# A helical minibinder for a putative Peptacetobacter toxin

Target, the putative toxin component of a Peptacetobacter toxin-antitoxin system (possibly a single domain of it): MDVKEYVSIIKKKANTDDVFELVDYFNINVIETDLGSSTLGMYRYIKRNKFIFLNNDLEHYQKKFVLAHELGHAILHSDLNCFFLEKKTLYLKNKFEIEANKFAVELLVSDDDLKELEGYTIEQMSAILNIPSDLLKYKFK

Starting design, a 68-residue minibinder: MSEAERRFLEALREAAENGSLEELFIAYAQLKAEIVENIDDPEELRELVDELDDAIEEVVDEYLKRNQ

Predicted starting complex, target first:
Amino acid sequence: MDVKEYVSIIKKKANTDDVFELVDYFNINVIETDLGSSTLGMYRYIKRNKFIFLNNDLEHYQKKFVLAHELGHAILHSDLNCFFLEKKTLYLKNKFEIEANKFAVELLVSDDDLKELEGYTIEQMSAILNIPSDLLKYKFK
Amino acid sequence: MSEAERRFLEALREAAENGSLEELFIAYAQLKAEIVENIDDPEELRELVDELDDAIEEVVDEYLKRNQ
């Protein structure tokens, strides 16, 4: 099952497209705290406790994206023990980070959003949607 | 036991004694972020993260047994 299909299924199951409501639906604890200057977020599963940590210096739009990215790990990579997202590795090409980034973009950007922006460049769409253009490219293949 | 592991256990146990499970996980996340920020050598980074991950699992077990 591909990432876009997974996203569609979980939105229907939870009856929401709001990432903050989705993490509640999956019983994931979200904590904002100081994670220094290099770490944007982290997902950890320990002894039946699921946590997503967000750095507390994130702008609101970054917070949504980082949360969606870490939720992607919680849903797609639940057998794995630990993930963390660093500013320098945001565009990392390994399989797990690519899938989490695609999950986040599919969750935060609908096909209808793209239809309303038909005719814009990807850089213009990126500015409007507050999604980095390199990540937004997942919507176009 | 390494000096790093002893310090991780001490810090995590102190957080667990004085706080909630949430506060314990906050202490863990902050220690891990500090390692990632300050350790450039990949082998040293992996070793410290492994030691911290071992420490948090031990302390969570202790916490859950104490609060049953």
């Amino acid at each position: 099952m591909d990432v876009k299909e997974y996203v569609s299924i979980i939105k229907k199951k939870a009856n929401t497209d709001d990432v903050f409501e989705l993490v509640d639906y999956f019983n994931i604890n979200v904590i904002e705290t100081d994670l220094g200057s290099s770490t944007l977020g982290m997902y950890r599963y320990i002894k039946r406790n699921k946590f997503i940590f967000l750095n507390n210096d994130l702008e609101h739009y970054q917070k949504k994206f980082v949360l969606a990215h870490e939720l992607g790990h919680a849903i797609l990579h639940s057998d794995l023990n630990c993930f963390f997202l660093e500013k320098k590795t945001l565009y990392l090409k390994n399989k797990f980070e690519i899938e989490a980034n695609k999950f986040a973009v599919e969750l935060l950007v609908s096909d209808d959003d793209l239809k309303e922006l038909e005719g814009y460049t990807i850089e213009q769409m990126s500015a409007i949607l507050n999604i980095p253009s390199d990540l937004l490219k997942y919507k176009f293949k | 036991m390494s000096e790093a592991e002893r310090r991780f256990l001490e810090a995590l146990r102190e957080a667990a004694e004085n706080g909630s499970l949430e506060e314990l996980f906050i202490a863990y996340a902050q220690l891990k972020a500090e390692i990632v920020e300050n350790i450039d050598d990949p082998e040293e980074l992996r070793e410290l993260v492994d030691e911290l991950d071992d420490a948090i699992e031990e302390v969570v077990d202790e916490y859950l047994k104490r609060n049953q």

The site on the target combines strands, carrying Ile31, Thr33, Met42, Arg44, Ile46, Phe51 and Phe53, with loops that include Asp34 to Thr39 and Lys47. The binder's helix 2 lies across this largely hydrophobic surface, while helix 3 presents acidic side chains to the target's Arg44 and Lys47. All structures and binding changes described here are computational predictions, not experimental observations.

Each trial mutates the working design, the best one up to that point, and is compared with it. Mutations are carried forward only where stated.

## Helix 2 and the target's strands

Trial 1 puts leucine in place of Ile26 and methionine in place of Ile56, and is expected to reduce affinity sharply. Ile26, on helix 2, rests against the target's Ile31 and Thr33, and Ile56, on helix 3, against its Ile46. The variant cannot be placed reliably on the target. Both mutations preserve hydrophobicity, which suggests that shape matters at one or both positions.

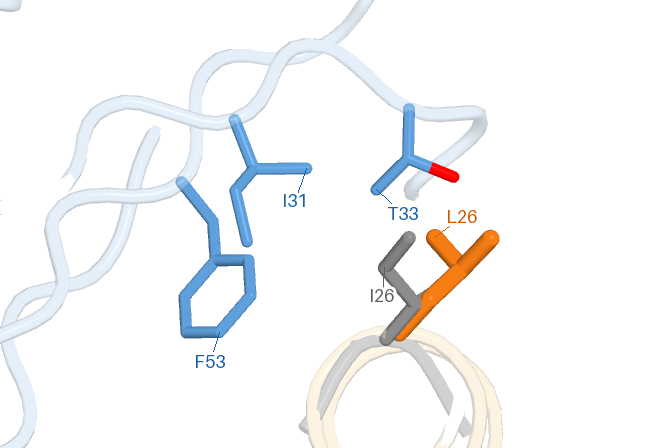
Leucine in place of Ile26, overlaid on the earlier pose near the target's Ile31, Thr33 and Phe53, with the old side chain gray, the new one orange and target residues blue. Throughout, dashed lines are the polar contacts of just the one model drawn; the text goes by what most predictions agree on, which may be fewer bonds.

With tryptophan in place of Phe25 and methionine in place of Gln30, trial 2 gives a far poorer predicted binder. Phe25 sits among the target's Ile46, Asn49, Phe51 and Phe53, and Gln30 hydrogen-bonds to its Thr33 and Asp34 backbone. No dependable binding mode emerges. The larger ring may overfill its space, but the two mutations are not separated.

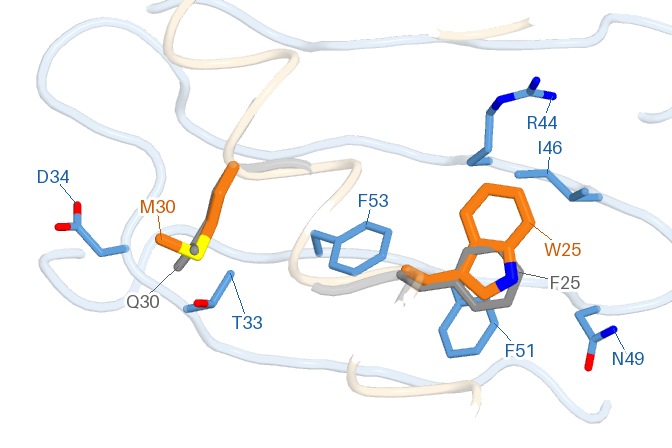
Tryptophan in place of Phe25 and methionine in place of Gln30, overlaid on the earlier pose near the target's Thr33, Asp34, Ile46, Phe51 and Phe53.

Trial 3, tyrosine in place of Phe25, leaves predicted affinity essentially unchanged. The ring still meets the target's Ile46, Phe51 and Phe53, though no longer Asn49. This patch apparently tolerates an added hydroxyl, but the working design keeps phenylalanine.

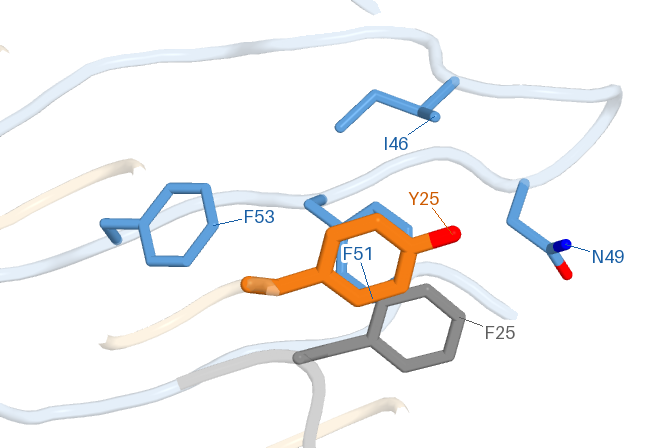
Tyrosine in place of Phe25, beside the target's Ile46, Asn49, Phe51 and Phe53.

## The serine loop and the binder's periphery

Aspartate in place of Glu37, in trial 4, is expected to enhance affinity. From helix 2, the glutamate hydrogen-bonds to the side chain and backbone of the target's Ser37. Aspartate does the same with both Ser37 and Ser38, and the binder's Glu57 gains contact with the target's Ile46. The shorter side chain probably holds its carboxylate at a better distance from the loop's hydroxyl and amide groups. Asp37 enters the working design.

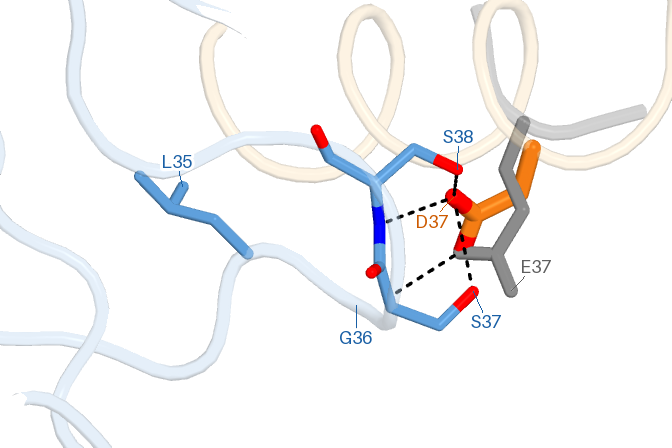
Aspartate in place of Glu37, beside the target loop from Leu35 to Ser38.

Trial 5 introduces isoleucine in place of Arg7 and gives a comparable predicted binder. Neither side chain makes a lasting contact with the target from this position on helix 1, which plausibly explains the indifference.

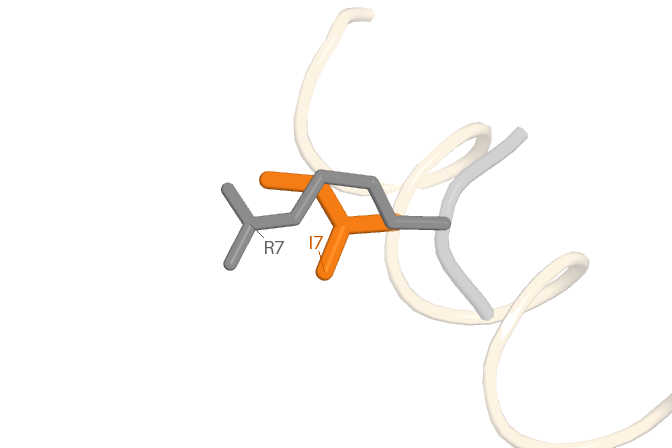
Isoleucine in place of Arg7, with no target residue near enough to be drawn.

Glycine in place of Ala33 makes trial 6 a poorer predicted binder. The alanine methyl group, on helix 2, fits against the target's Leu35, whereas glycine only grazes Leu35 and Thr39. A new contact between the binder's Asp37 and the target's Gly36 does not compensate. Losing the methyl probably leaves a small gap, and glycine also tends to destabilize helices.

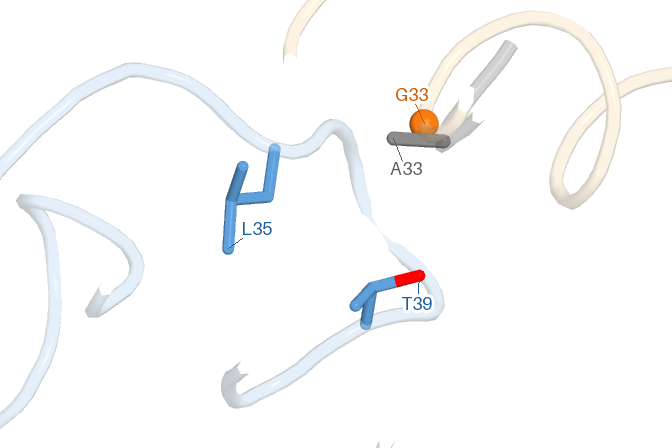
Glycine in place of Ala33, near the target's Leu35 and Thr39.

## The contact face of helix 2

In trial 7, histidine in place of Tyr28 is expected to reduce affinity greatly. Tyrosine both lies against the target's Arg44 and hydrogen-bonds to it. Histidine keeps the contact but not the bond, and the binder's Glu57 loses touch with the target's Ile46. The smaller ring probably lacks the reach to engage the arginine in both ways.

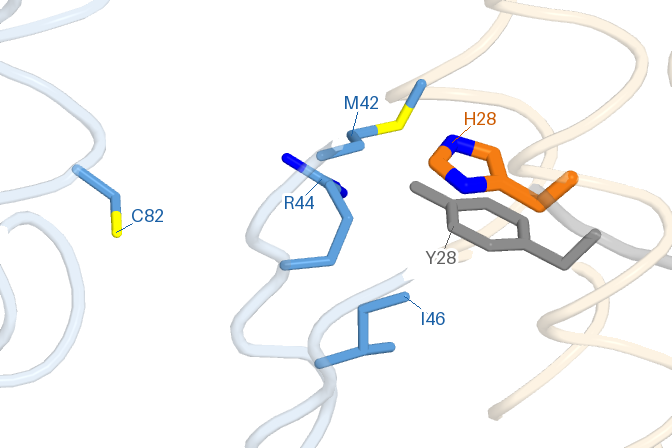
Histidine in place of Tyr28, near the target's Met42, Arg44 and Ile46.

Trial 8 combines valine in place of Gln30 with isoleucine in place of Val36, and predicted affinity is about the same. Valine gives up the hydrogen bonds to the target's Thr33 and Asp34, merely brushing those residues. Position 36 trades contact with the target's Phe84 for a faint approach to Ser38 and Thr39. Unless the mutations offset each other, the glutamine's bonds seem dispensable.

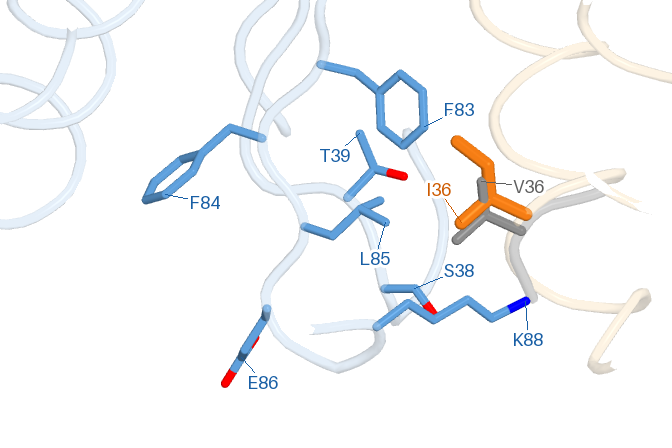
Isoleucine in place of Val36, near the target's Ser38, Thr39 and Phe84.

A far poorer predicted binder results from trial 9, glycine in place of Ala29. The alanine nestles against the target's Met42 and Phe53, and without it the modelled placement becomes uncertain. Its methyl group likely fills a small hydrophobic space at the center of the interface while also supporting the helix.

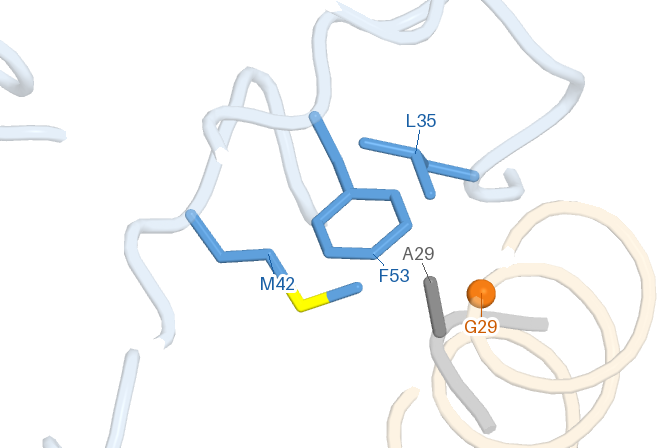
Glycine in place of Ala29, near the target's Leu35, Met42 and Phe53.

Trial 10 places tyrosine in place of Ile26 and is expected to reduce affinity severely. Isoleucine contacts the target's Ile31, while the tyrosine variant finds no convincing position on the target. Taken with the leucine of trial 1, this suggests that the strand surface suits isoleucine's compact, beta-branched shape.

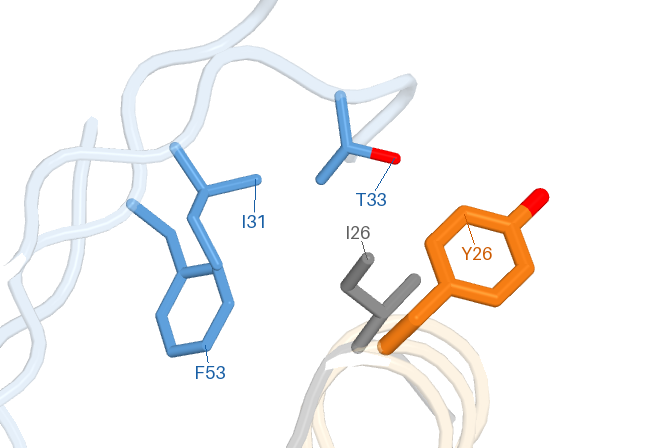
Tyrosine in place of Ile26, overlaid on the earlier pose near the target's Ile31, Thr33 and Phe53.

Alanine in place of both Phe25 and Gln30, in trial 11, yields a much poorer predicted binder. The mutations remove the ring that covers the target's Ile46, Phe51 and Phe53 and the amide that bonds to its Thr33 and Asp34, and no trustworthy complex is obtained. Since trial 8 tolerates losing the amide, the ring is the likelier cause, though it is not removed alone.

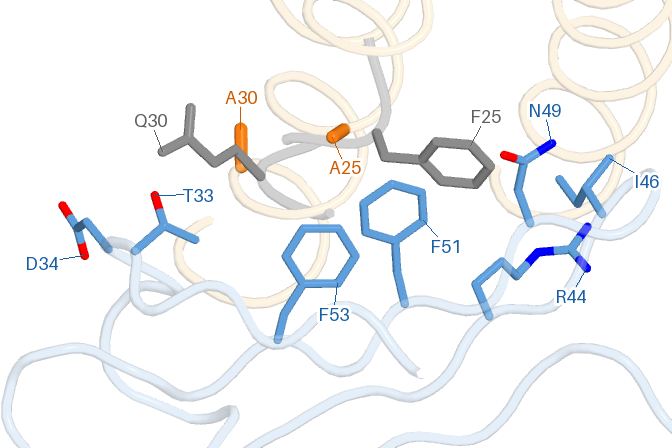
Alanine in place of Phe25 and Gln30, overlaid on the earlier pose near the target's Thr33, Asp34, Ile46, Phe51 and Phe53.

## Helix 3 and the target's basic residues

Trial 12 pairs methionine in place of Gln30 with tyrosine in place of Glu57, and is expected to reduce affinity steeply. Methionine makes no hydrogen bonds and scarcely reaches the target's Thr33 and Asp34. Glu57 forms a salt bridge with the target's Arg44 and touches Ile46, whereas tyrosine leans on Lys47 instead. A bulky, neutral ring may suit this basic region poorly, but methionine, also present in trial 2, could share the blame.

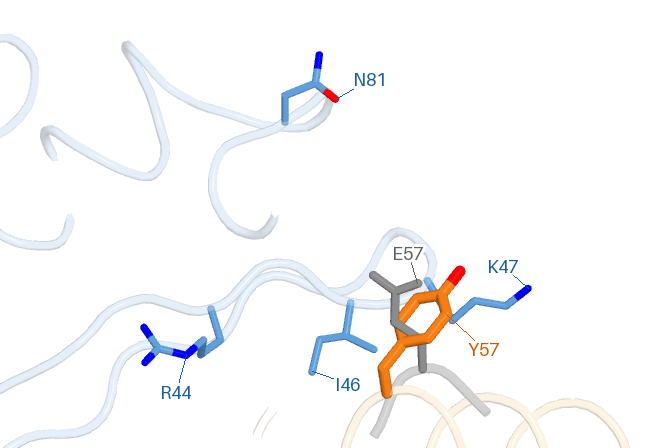
Tyrosine in place of Glu57, near the target's Arg44, Ile46 and Lys47.

With serine in place of Ile56 and leucine in place of Glu57, trial 13 is a poorer predicted binder. Serine exchanges hydrophobic contact with the target's Ile46 for a hydrogen bond to Arg44, while leucine keeps touching Ile46 but cannot form the salt bridge. The binder's Asp53 adds a backbone hydrogen bond with the target's Arg44, and its Val60 parts from Lys47. The new bonds apparently do not repay the lost packing and charge.

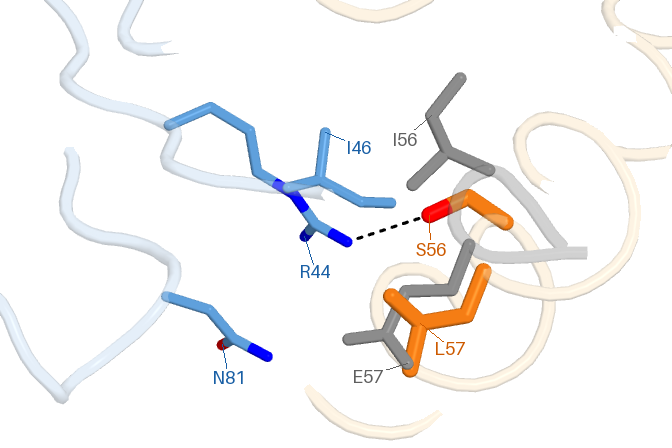
Serine in place of Ile56 and leucine in place of Glu57, near the target's Arg44 and Ile46.

Arginine in place of Val36 and glutamate in place of Asp61 are expected to reduce affinity drastically in trial 14. Val36 touches the target's Phe84, and Asp61 makes a salt bridge with its Lys47. The variant has no well-defined bound arrangement. Because glutamate preserves the charge, the long, cationic arginine is the more suspect mutation, although neither is tested alone.

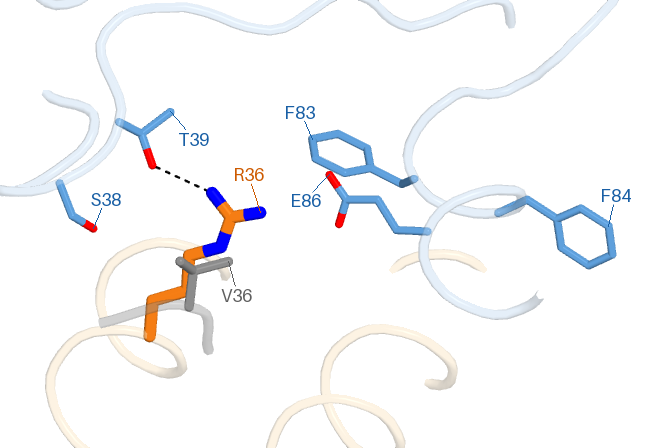
Arginine in place of Val36, near the target's Ser38, Thr39 and Phe84.

Trial 15, serine in place of Lys32 with aspartate in place of Glu57, brings little change in predicted affinity. The binder nevertheless shifts. Position 32, on helix 2, keeps the target's Met42 but loses Phe84, and position 57 leaves Arg44 and Ile46 for Lys47. The binder's Tyr28 gains contact with the target's Ile46, while Glu22 loses Ile31, Ala29 loses Met42, and Asp53 loses its salt bridge to Arg44. Those salt bridges therefore seem not to be essential in every pose.

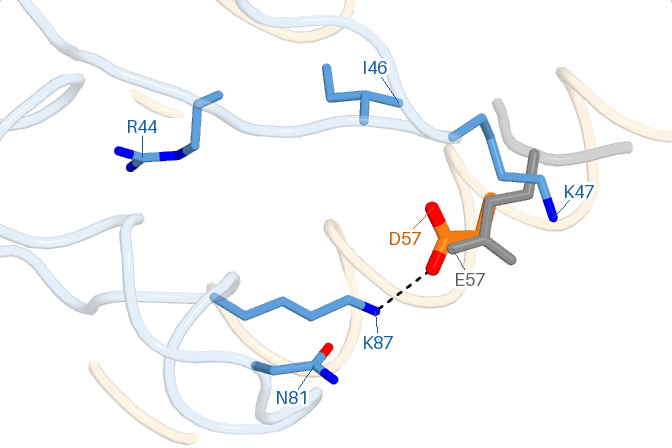
Aspartate in place of Glu57, near the target's Arg44, Ile46 and Lys47.

## Along helix 2

Trial 16 has lysine in place of Ala27 and glycine in place of Ala33, and is a poorer predicted binder. Position 27 makes no persistent target contact with either residue. Glycine again loosens the fit against the target's Leu35, and the binder's Asp37 again meets the target's Gly36. The resemblance to trial 6 suggests that glycine accounts for the decline.

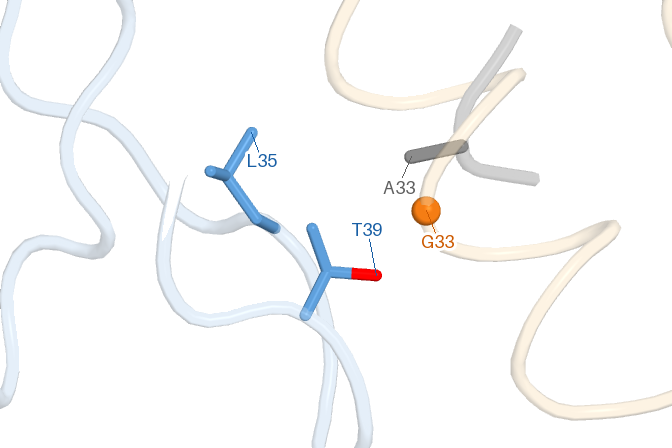
Glycine in place of Ala33, beside the target's Leu35 and Thr39.

In trial 17, tyrosine in place of Phe25 together with methionine in place of Lys32 is expected to enhance affinity. Tyr25 retains the target's Ile46, Phe51 and Phe53 but not Asn49, and Met32 retains its Met42 but not Phe84. The binder shifts, bringing Tyr28 against the target's Ile46 and Phe53. Its Glu57 gives up the Arg44 salt bridge and hydrogen-bonds to the target's Lys47 backbone, while Glu22 loses the target's Ile31 and Ala29 its Met42.

An uncharged, hydrophobic side chain plausibly suits Met42 better than lysine does. Tyrosine alone is neutral in trial 3, but that trial uses an earlier design, so the gain may need both mutations. Both join the working design.

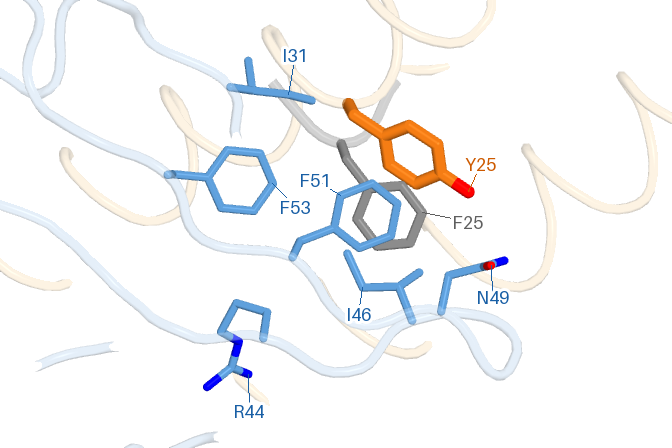
Tyrosine in place of Phe25, near the target's Ile46, Asn49, Phe51 and Phe53.

Leucine in place of Ala33 makes trial 18 a far poorer predicted binder. Leucine reaches the target's Thr39 as well as Leu35, but the binder moves. Its Glu22 and Tyr25 gain contact with the target's Ile31, while Gln30 and Asp37 lose their hydrogen bonds to Thr33 and Ser38, respectively. The extra bulk probably wedges helix 2 away from the loop. With glycine also unfavorable, this space appears sized for a methyl group.

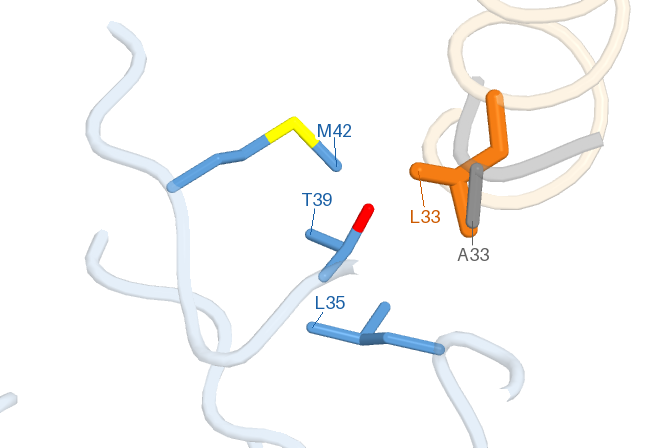
Leucine in place of Ala33, near the target's Leu35, Thr39 and Met42.

Trial 19 introduces tyrosine in place of Glu22, with no appreciable effect on predicted affinity. The glutamate, early in helix 2, only skims the target's Ile31, and tyrosine settles against it. The binder's Ile26 loses that same partner, however, while Asp61 gains packing with the target's Lys47. One contact with Ile31 seems simply to replace another.

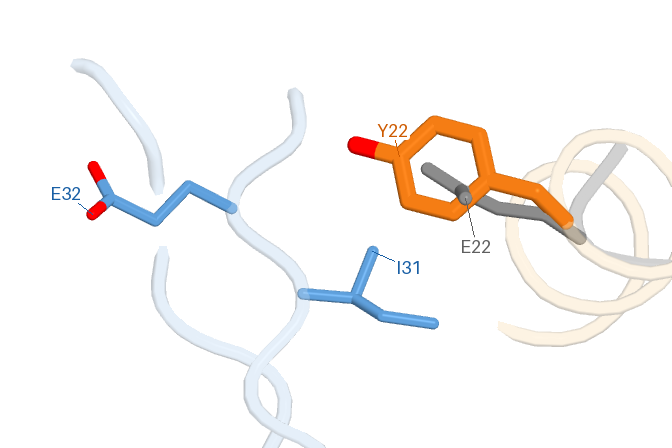
Tyrosine in place of Glu22, near the target's Ile31 and Glu32.

## The complete interface

The best design overall comes from trial 17: MSEAERRFLEALREAAENGSLEELYIAYAQLMAEIVDNIDDPEELRELVDELDDAIEEVVDEYLKRNQ

It differs from the start by Tyr25, Met32 and Asp37. It is a far better predicted binder than the starting design, and its interface is modelled with confidence.

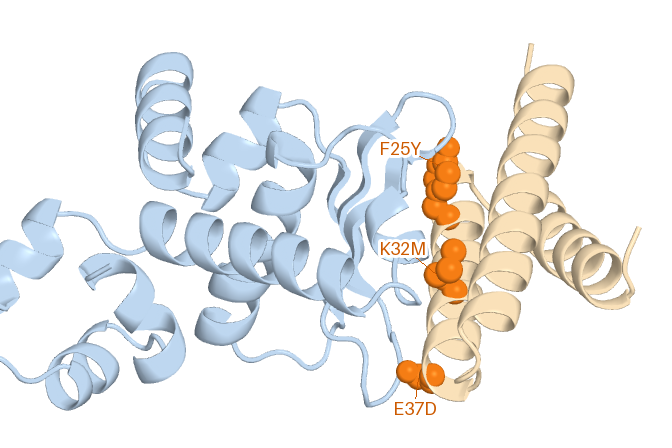
The whole final complex, with the target pale blue, the binder pale orange and the side chains that differ from the start as orange spheres.

## What the target wants from a binder

The predictions favor a closely fitted helix 2 across the target's strands. Binder position 25 takes phenylalanine or tyrosine against the target's Ile46, Phe51 and Phe53. Position 26 favors isoleucine against Ile31 and Thr33, and position 28 favors tyrosine, which both covers and hydrogen-bonds to Arg44. Alanine suits positions 29 and 33, facing the target's Phe53 and Leu35. Methionine at 32, paired with Tyr25, suits Met42, and a short carboxylate at 37 suits the serine loop.

On helix 3, the favored design keeps Ile56 against the target's Ile46 and acidic residues at 53, 57 and 61 facing its Arg44 and Lys47, although individual salt bridges can rearrange. Binder positions 7 and 22 appear permissive, and position 30 may not need its hydrogen bonds.

The predictions argue against glycine at 29 or 33, leucine at 33, tyrosine at 26 and histidine at 28. On the weaker evidence of paired mutations, they also discourage tryptophan or alanine at 25, methionine at 30, arginine at 36 and uncharged residues at 57.